Substitutions in a minibinder designed against a PIN family toxin component

The target is the toxin component of a toxin-antitoxin system, PIN family, from Lentisphaerota.

Target sequence: MRIVCDTNVLLSGLLFGGNCRTIIGLVSEGRIDGFTSTALVAELEGVLLRPKFGLGEDQIAAIIDLIRQTFLSVSPLETIVAVPDDPDDDAVLEAAVAAAADTVVSGDEHLLRLVEFRGIRILSPAALIAEVDDGGGTSGSS

Starting minibinder sequence: MSAKERILAEFRRRLERSSDISEFRRIAEEEEEAFERVIAGLSPDERQRRFLDFFIALMKIIIAFHRRRRQ

This is the structural model for those sequences.
Amino acid sequence: MRIVCDTNVLLSGLLFGGNCRTIIGLVSEGRIDGFTSTALVAELEGVLLRPKFGLGEDQIAAIIDLIRQTFLSVSPLETIVAVPDDPDDDAVLEAAVAAAADTVVSGDEHLLRLVEFRGIRILSPAALIAEVDDGGGTSGSS
Amino acid sequence: MSAKERILAEFRRRLERSSDISEFRRIAEEEEEAFERVIAGLSPDERQRRFLDFFIALMKIIIAFHRRRRQ
Repeated sequence: MRIVCDTNVLLSGLLFGGNCRTIIGLVSEGRIDGFTSTALVAELEGVLLRPKFGLGEDQIAAIIDLIRQTFLSVSPLETIVAVPDDPDDDAVLEAAVAAAADTVVSGDEHLLRLVEFRGIRILSPAALIAEVDDGGGTSGSS
Repeated sequence: MSAKERILAEFRRRLERSSDISEFRRIAEEEEEAFERVIAGLSPDERQRRFLDFFIALMKIIIAFHRRRRQ
């Protein structure tokens, strides 16, 4: 499975845990192939710099380095305009096309309403985990 | 050695003993829960920041193991 995560999925997994953190873990273990782009990494860094998160510069640098080691960076060759009024959502689709991803992972309703884009599925974090559990074995051991 | 360092050293040792990549998530979740117990007495904001530092270190260990196993 080849995925691209939007910035909020990465942020949520890093700071709050839950399904988004599980997805980052699966990518780090090599069970899912994760991709990103310079634009998506720059967006994540910009969000992490916001004072409300209370992160030090060394923590932010460590996070960015971790993401670069966990996700393979691709260089989009195509500009996509598919989500009006949200160029950050277009950047996710651009990375997904360049990566030949089969799935975009997002909680954003604008992306999710597309259902798919050029054969690339758009799944919530919960929906992605449900597919991995089906394909990798049952989670109902108790 | 700090509680964080002890938990990360145990995590590394458990990964080295495991030959099954599917166990890495279970082992990681167990060590994450152990660290959550260590920081349980802190404020919600301080728990979040401390857990993040722990998570970054834990993820670096996983990535290093994944890279070695790919070779």

Every structure and binding outcome described here is computed, and none comes from measurement.

Round 1 changes F to M at position 51, in the binder's third helix, where the ring rests against target R21. Under this substitution, predicted binding is worse. M51 makes no lasting contact, although binder R67 gains a hydrogen bond to the target Q69 backbone. A flat ring probably covers arginine better than a flexible chain does. The starting design is kept.

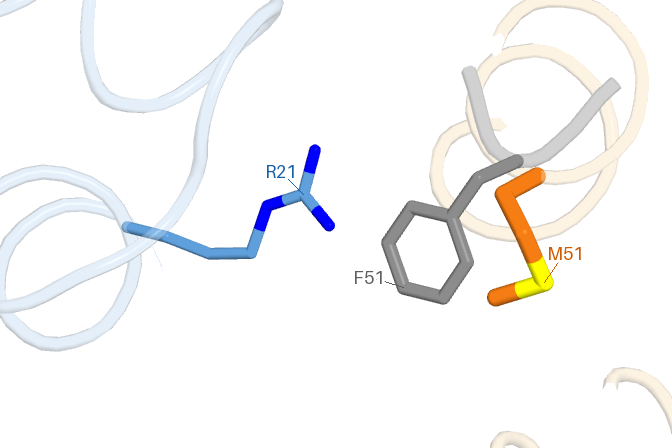
F to M at position 51 near target R21, with the old side chain gray, the new one orange and target residues blue. The close-ups each come from a single predicted structure, whose polar contacts are dashed; a bond that most other predictions lack is treated as absent in the text.

Round 2 changes I to V at position 63, which packs against target S28, Q69 and T70. The variant's modelled interface binds about the same. Valine keeps all three partners, suggesting that the extra carbon is dispensable. The substitution is not retained.

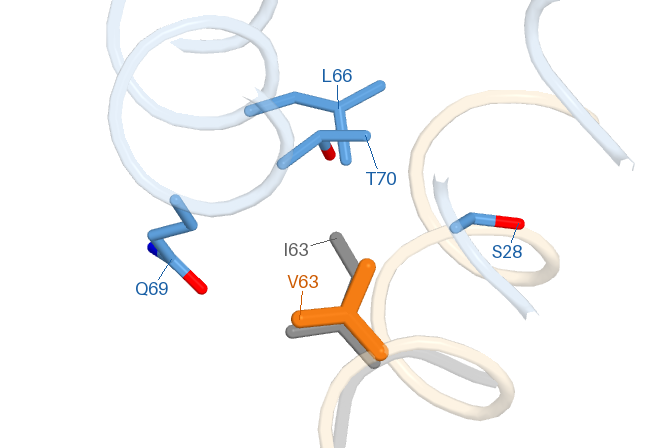
I to V at position 63, with target S28, L66, Q69 and T70.

Round 3 changes Q to F at position 48, which grazes target L15 and F16. Versus the starting design, the variant is predicted to bind about equally well. The ring settles against target L15, F16 and L55, but this added nonpolar contact brings no evident gain and is not kept.

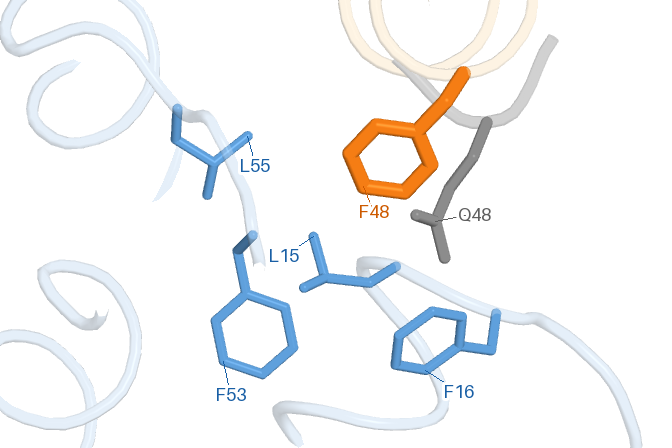
Q to F at position 48, with target L15, F16, F53 and L55.

Round 4 changes E to D at position 32, a second-helix residue just within reach of target R21. With aspartate, computed binding is worse. Salt bridges form from D32 to target R21 and from binder R25 to target D133, so the contacts do not explain the decline. Aspartate's lower helix propensity may contribute.

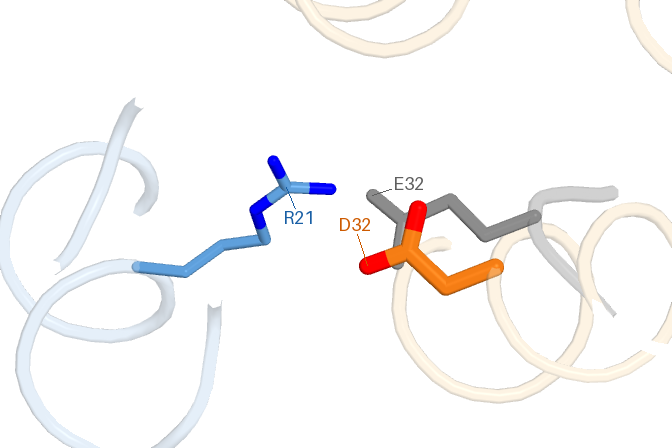
E to D at position 32, with target R21.

Round 5 changes M to K at position 59, which lies against target I24, S28 and L66. For this variant, the interface is predicted to bind far worse. No reliable bound arrangement emerges, plausibly because a charge is costly to bury among these uncharged residues.

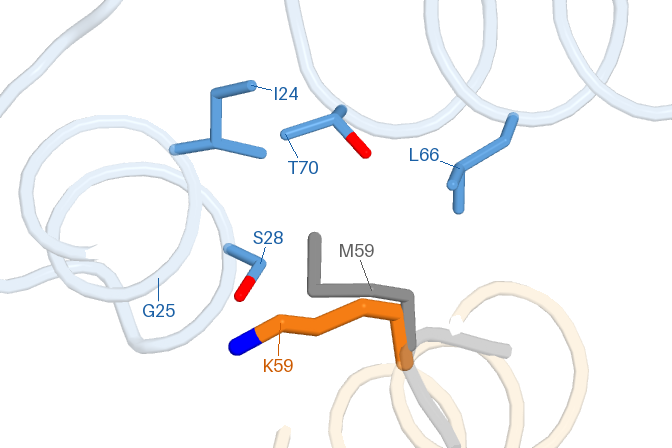
M to K at position 59, with target I24, G25, S28, L66 and T70.

Round 6 changes L to D at position 52, in the third helix, where leucine meets target L15 and I63. Versus the starting design, the variant is expected to bind far worse. The binder cannot be placed with confidence. A carboxylate would probably lose water here without finding a polar partner.

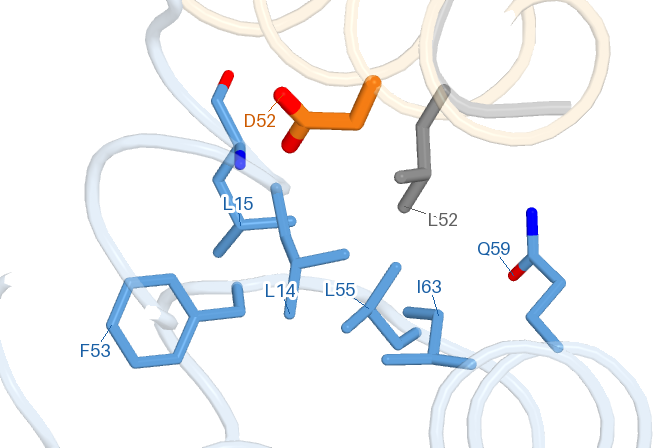
L to D at position 52, with target L14, L15, L55 and I63.

Round 7 changes E to F at position 32, removing the light touch on target R21. Under this substitution, predicted binding is worse. The ring finds no stable partner. Since aspartate also fares worse, glutamate's combination of length, charge and helix preference may suit this position.

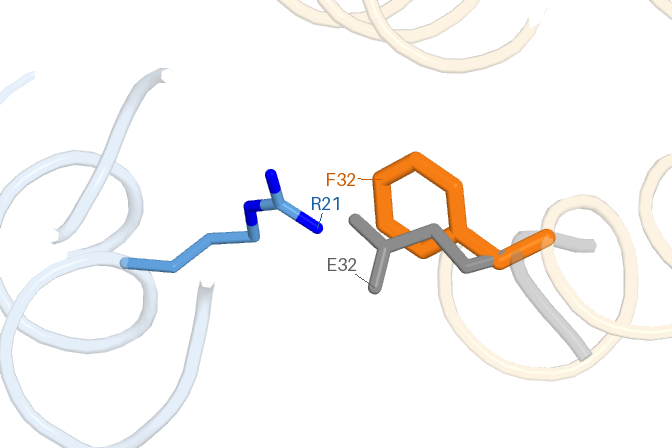
E to F at position 32, with target R21.

Round 8 changes L to K at position 52, again replacing the leucine against target L15 and I63. The variant's modelled interface binds far worse, and the binder's placement is uncertain. With both charges disfavored, this patch appears to need a nonpolar side chain.

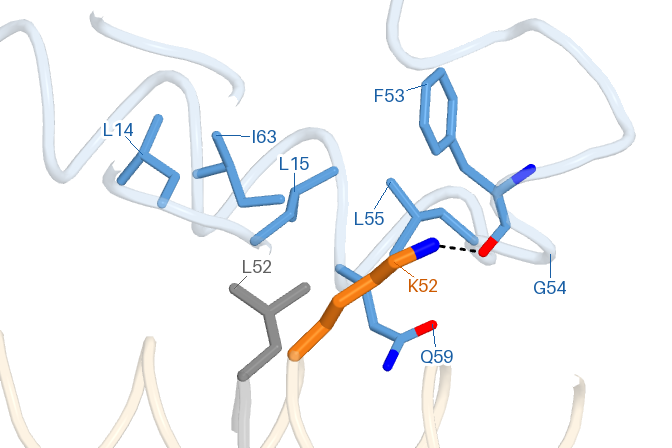
L to K at position 52, with target L14, L15, L55 and I63.

Round 9 changes R to L at position 67, late in the third helix and only brushing target Q69. Versus the starting design, the variant is predicted to bind about equally well. Leucine makes no persistent contact, so the position seems peripheral. The starting design remains the best so far.

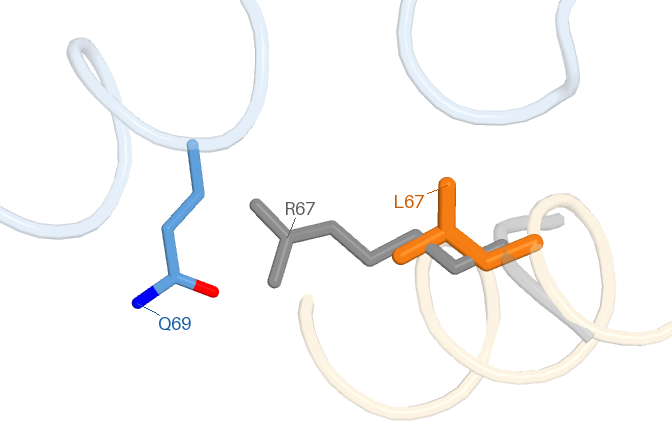
R to L at position 67, with target Q69.

Round 10 changes I to T at position 62, which packs against target S28 and E29. With threonine, predicted binding is far better. T62 keeps both partners, binder I56 gains target L66, and binder M59 gains target T70, while binder H66 loses its hydrogen bond to the target E29 backbone. A smaller, polar side chain probably suits these polar neighbors and lets the helix settle closer. This becomes the best design so far.

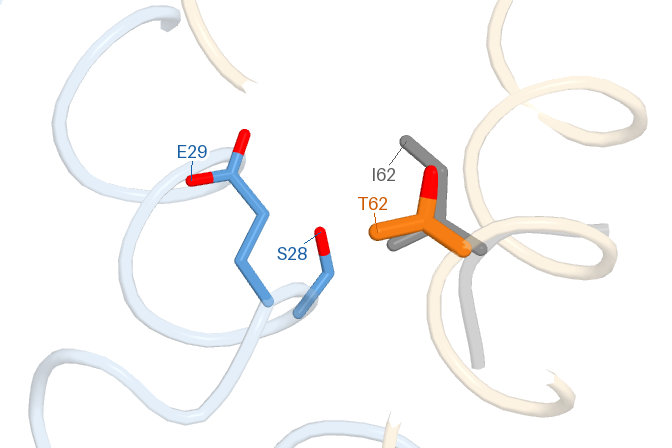
I to T at position 62, with target S28 and E29.

Round 11 changes K to M at position 60, which lightly touches target D65, L66 and Q69. For this variant, the computed interface binds far worse. Methionine packs against target L66 and Q69, but binder I21, F24 and R25 lose their packing on target R31, E29 and G25, respectively. Removing the positive charge near target D65 may shift the whole binder.

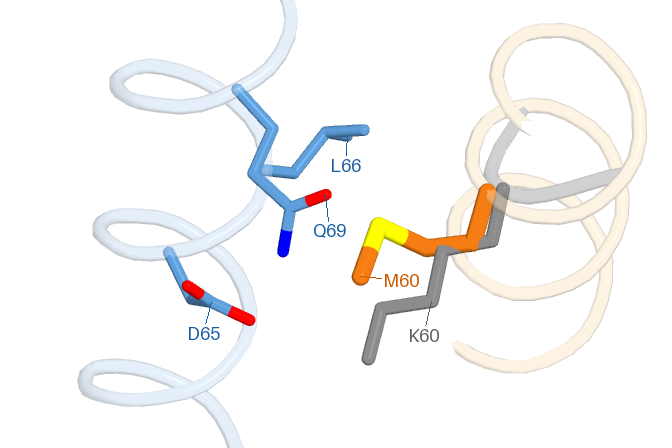
K to M at position 60, with target D65, L66 and Q69.

Round 12 combines F to I at position 24, I to A at position 56 and I to F at position 63. The original residues contact target E29 (from 24), A62, I63 and L66 (from 56), and S28, Q69 and T70 (from 63). Versus the best design so far, the combination is predicted to bind far worse. Positions 24 and 63 keep their partners, and binder L52 and F55 gain target L14, but A56 only grazes target L66. Lost packing at 56 is a plausible cause, though no substitution is isolated.

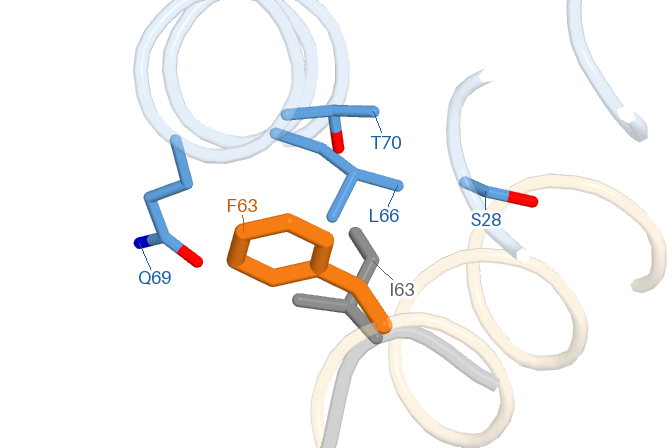
I to F at position 63, with target S28, L66, Q69 and T70.

Round 13 changes M to Q at position 59, which now contacts target I24, L66 and T70. Under this substitution, predicted binding is better. Glutamine hydrogen bonds to target S28 while still packing against target L66, and binder K60 forms a salt bridge with target D65. Unlike lysine, the neutral amide can apparently satisfy the serine without burying a charge. The substitution is carried forward alongside T62.

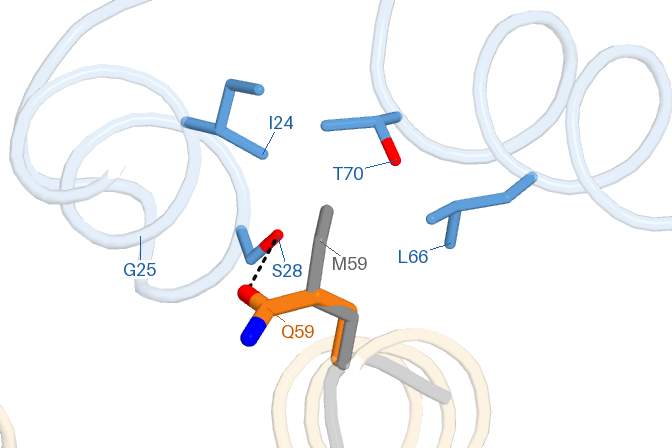
M to Q at position 59, with target I24, G25, S28, L66 and T70.

Round 14 changes V to A at position 38, a second-helix residue with no regular target contact. The variant's modelled interface binds worse. Alanine also stays clear of the target, yet binder I21 and R25 lose packing, and R25 approaches the like-charged target R31. Valine may help hold the second helix in place.

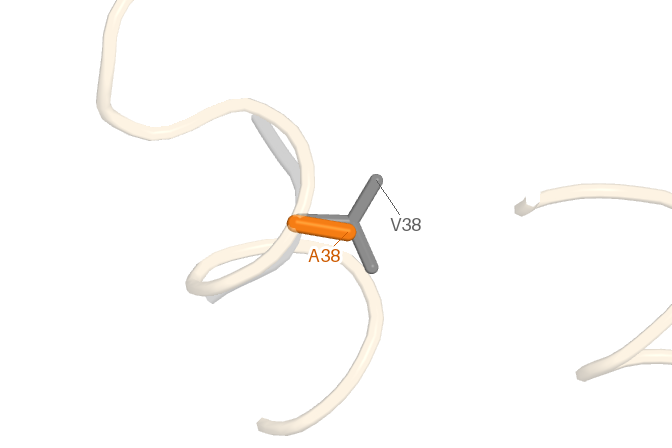
V to A at position 38, with no target residue near enough to draw.

Round 15 changes F to E at position 51, removing the ring from target R21. Versus the best design so far, the variant is expected to bind far worse. Glutamate forms no steady contact with the arginine, and binder I21, F24 and R25 lose packing. Together with methionine's result, this suggests that the aromatic face matters more than a complementary charge.

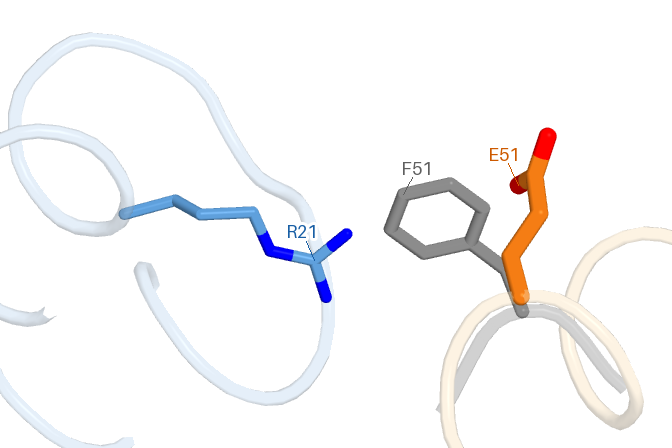
F to E at position 51, with target R21.

Round 16 changes E to R at position 29 of the binder, a second-helix residue that skims target T22. With arginine, computed binding is far worse. R29 holds no contact, binder I21 and R25 lose packing, and R25 loses its backbone hydrogen bond with target E29 while nearing target R31. The reversal may disturb the charge balance that positions binder R25.

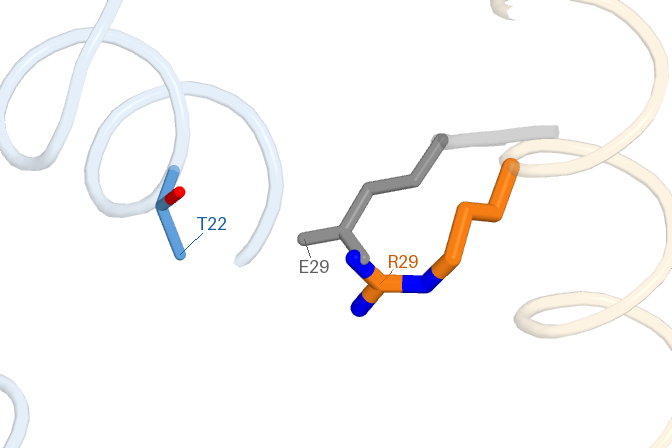
E to R at binder position 29, with target T22.

Round 17 combines L to A at position 58, I to V at position 63 and H to R at position 66. L58 has no consistent target contact, and I63 meets target S28, Q69 and T70. H66 lies against target E29 and G30, hydrogen bonding to the E29 backbone. For this variant, the interface is predicted to bind better.

A58 remains out of contact, and V63 keeps target S28 and T70. R66 hydrogen bonds to the backbones of target V27, Q69 and T70 and packs against target E29, G30 and T70. Binder R69 gains a hydrogen bond to the target E29 backbone, while binder R67 loses one to the target Q69 backbone. Arginine's reach and multiple donors offer a plausible explanation, and valine alone changed little earlier, but the credit cannot be assigned. All three substitutions are carried forward.

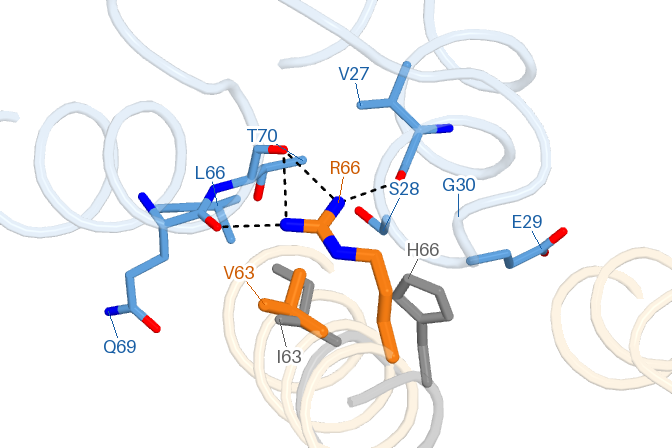
H to R at position 66 and I to V at position 63, with target V27, S28, E29, G30, Q69 and T70.

Round 18 changes I to F at position 7, in the first helix and away from the target. Versus the best design so far, the variant is predicted to bind worse. F7 makes no target contact either, but binder Q48 loses a hydrogen bond to the target L15 backbone, and binder I21 and R66 lose some packing. The larger ring may distort the helical bundle.

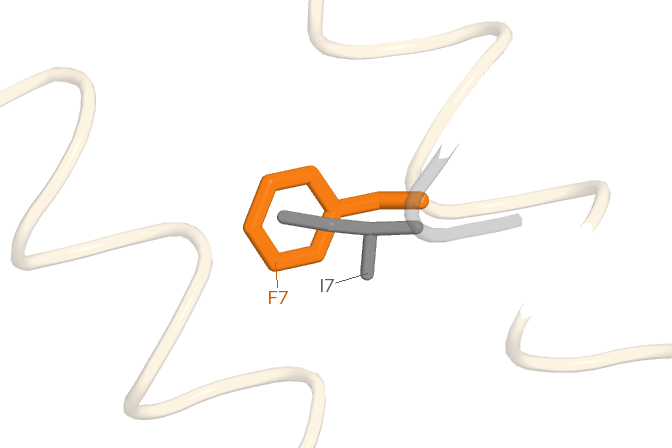
I to F at position 7, with no target residue near enough to draw.

Round 19 changes R to N at position 49, a third-helix residue in marginal contact with target Q59. Under this substitution, predicted binding is essentially unaffected. Asparagine hydrogen bonds to target Q59, perhaps only replacing a bond to water, and is not kept.

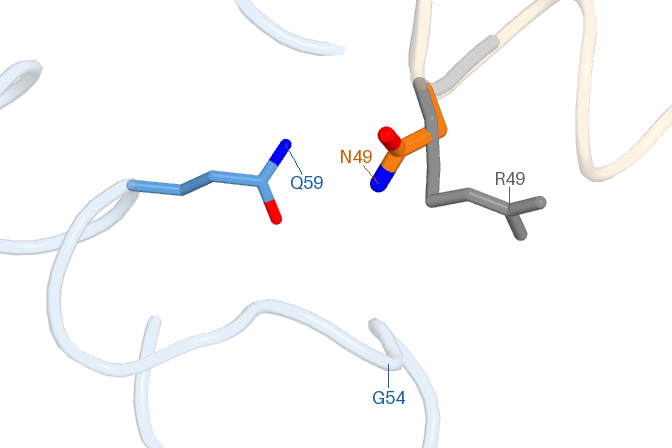
R to N at position 49, with target G54 and Q59.

The best design overall comes from round 17 and carries A58, Q59, T62, V63 and R66. It has a confidently modelled interface and is predicted to bind far better than the starting design.

Final minibinder sequence: MSAKERILAEFRRRLERSSDISEFRRIAEEEEEAFERVIAGLSPDERQRRFLDFFIAAQKITVAFRRRRRQ

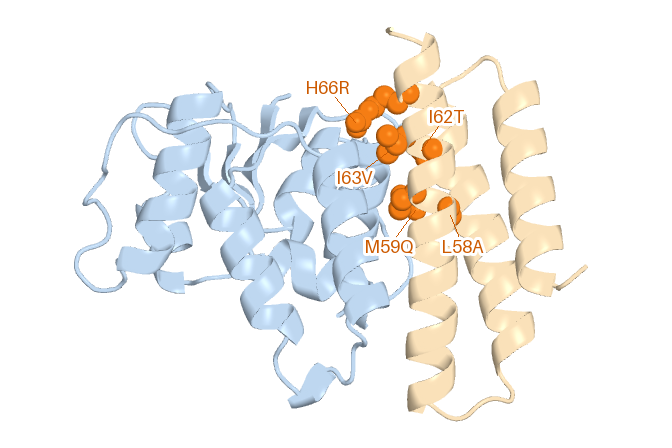
The whole final complex, with the target pale blue, the binder pale orange and side chains that differ from the start as orange spheres.

The predictions favor a third helix that is nonpolar at one end of the interface and more polar at the other. Binder position 51 prefers an aromatic ring against target R21, supported by F55. Leucine at 52 suits target L15 and I63, and I56 covers the neighboring target A62 and I63. Near target S28 and E29, the favored residues are neutral and polar, with glutamine at 59 and threonine at 62. Lysine at 60 pairs with target D65, and either valine or isoleucine serves at 63. Arginine at 66 reaches several target backbone groups, although its benefit is computed only in combination. From the second helix, binder I21, F24 and R25 hold the target surface between G25 and R31.

The predictions disfavor either charge at binder position 52, lysine at 59, and loss of the ring at 51 or the lysine at 60. They also favor leaving binder I7, E29, E32 and V38 unchanged, although these scarcely touch the target, if at all. Extra contacts at 48 and 49 bring no clear predicted gain.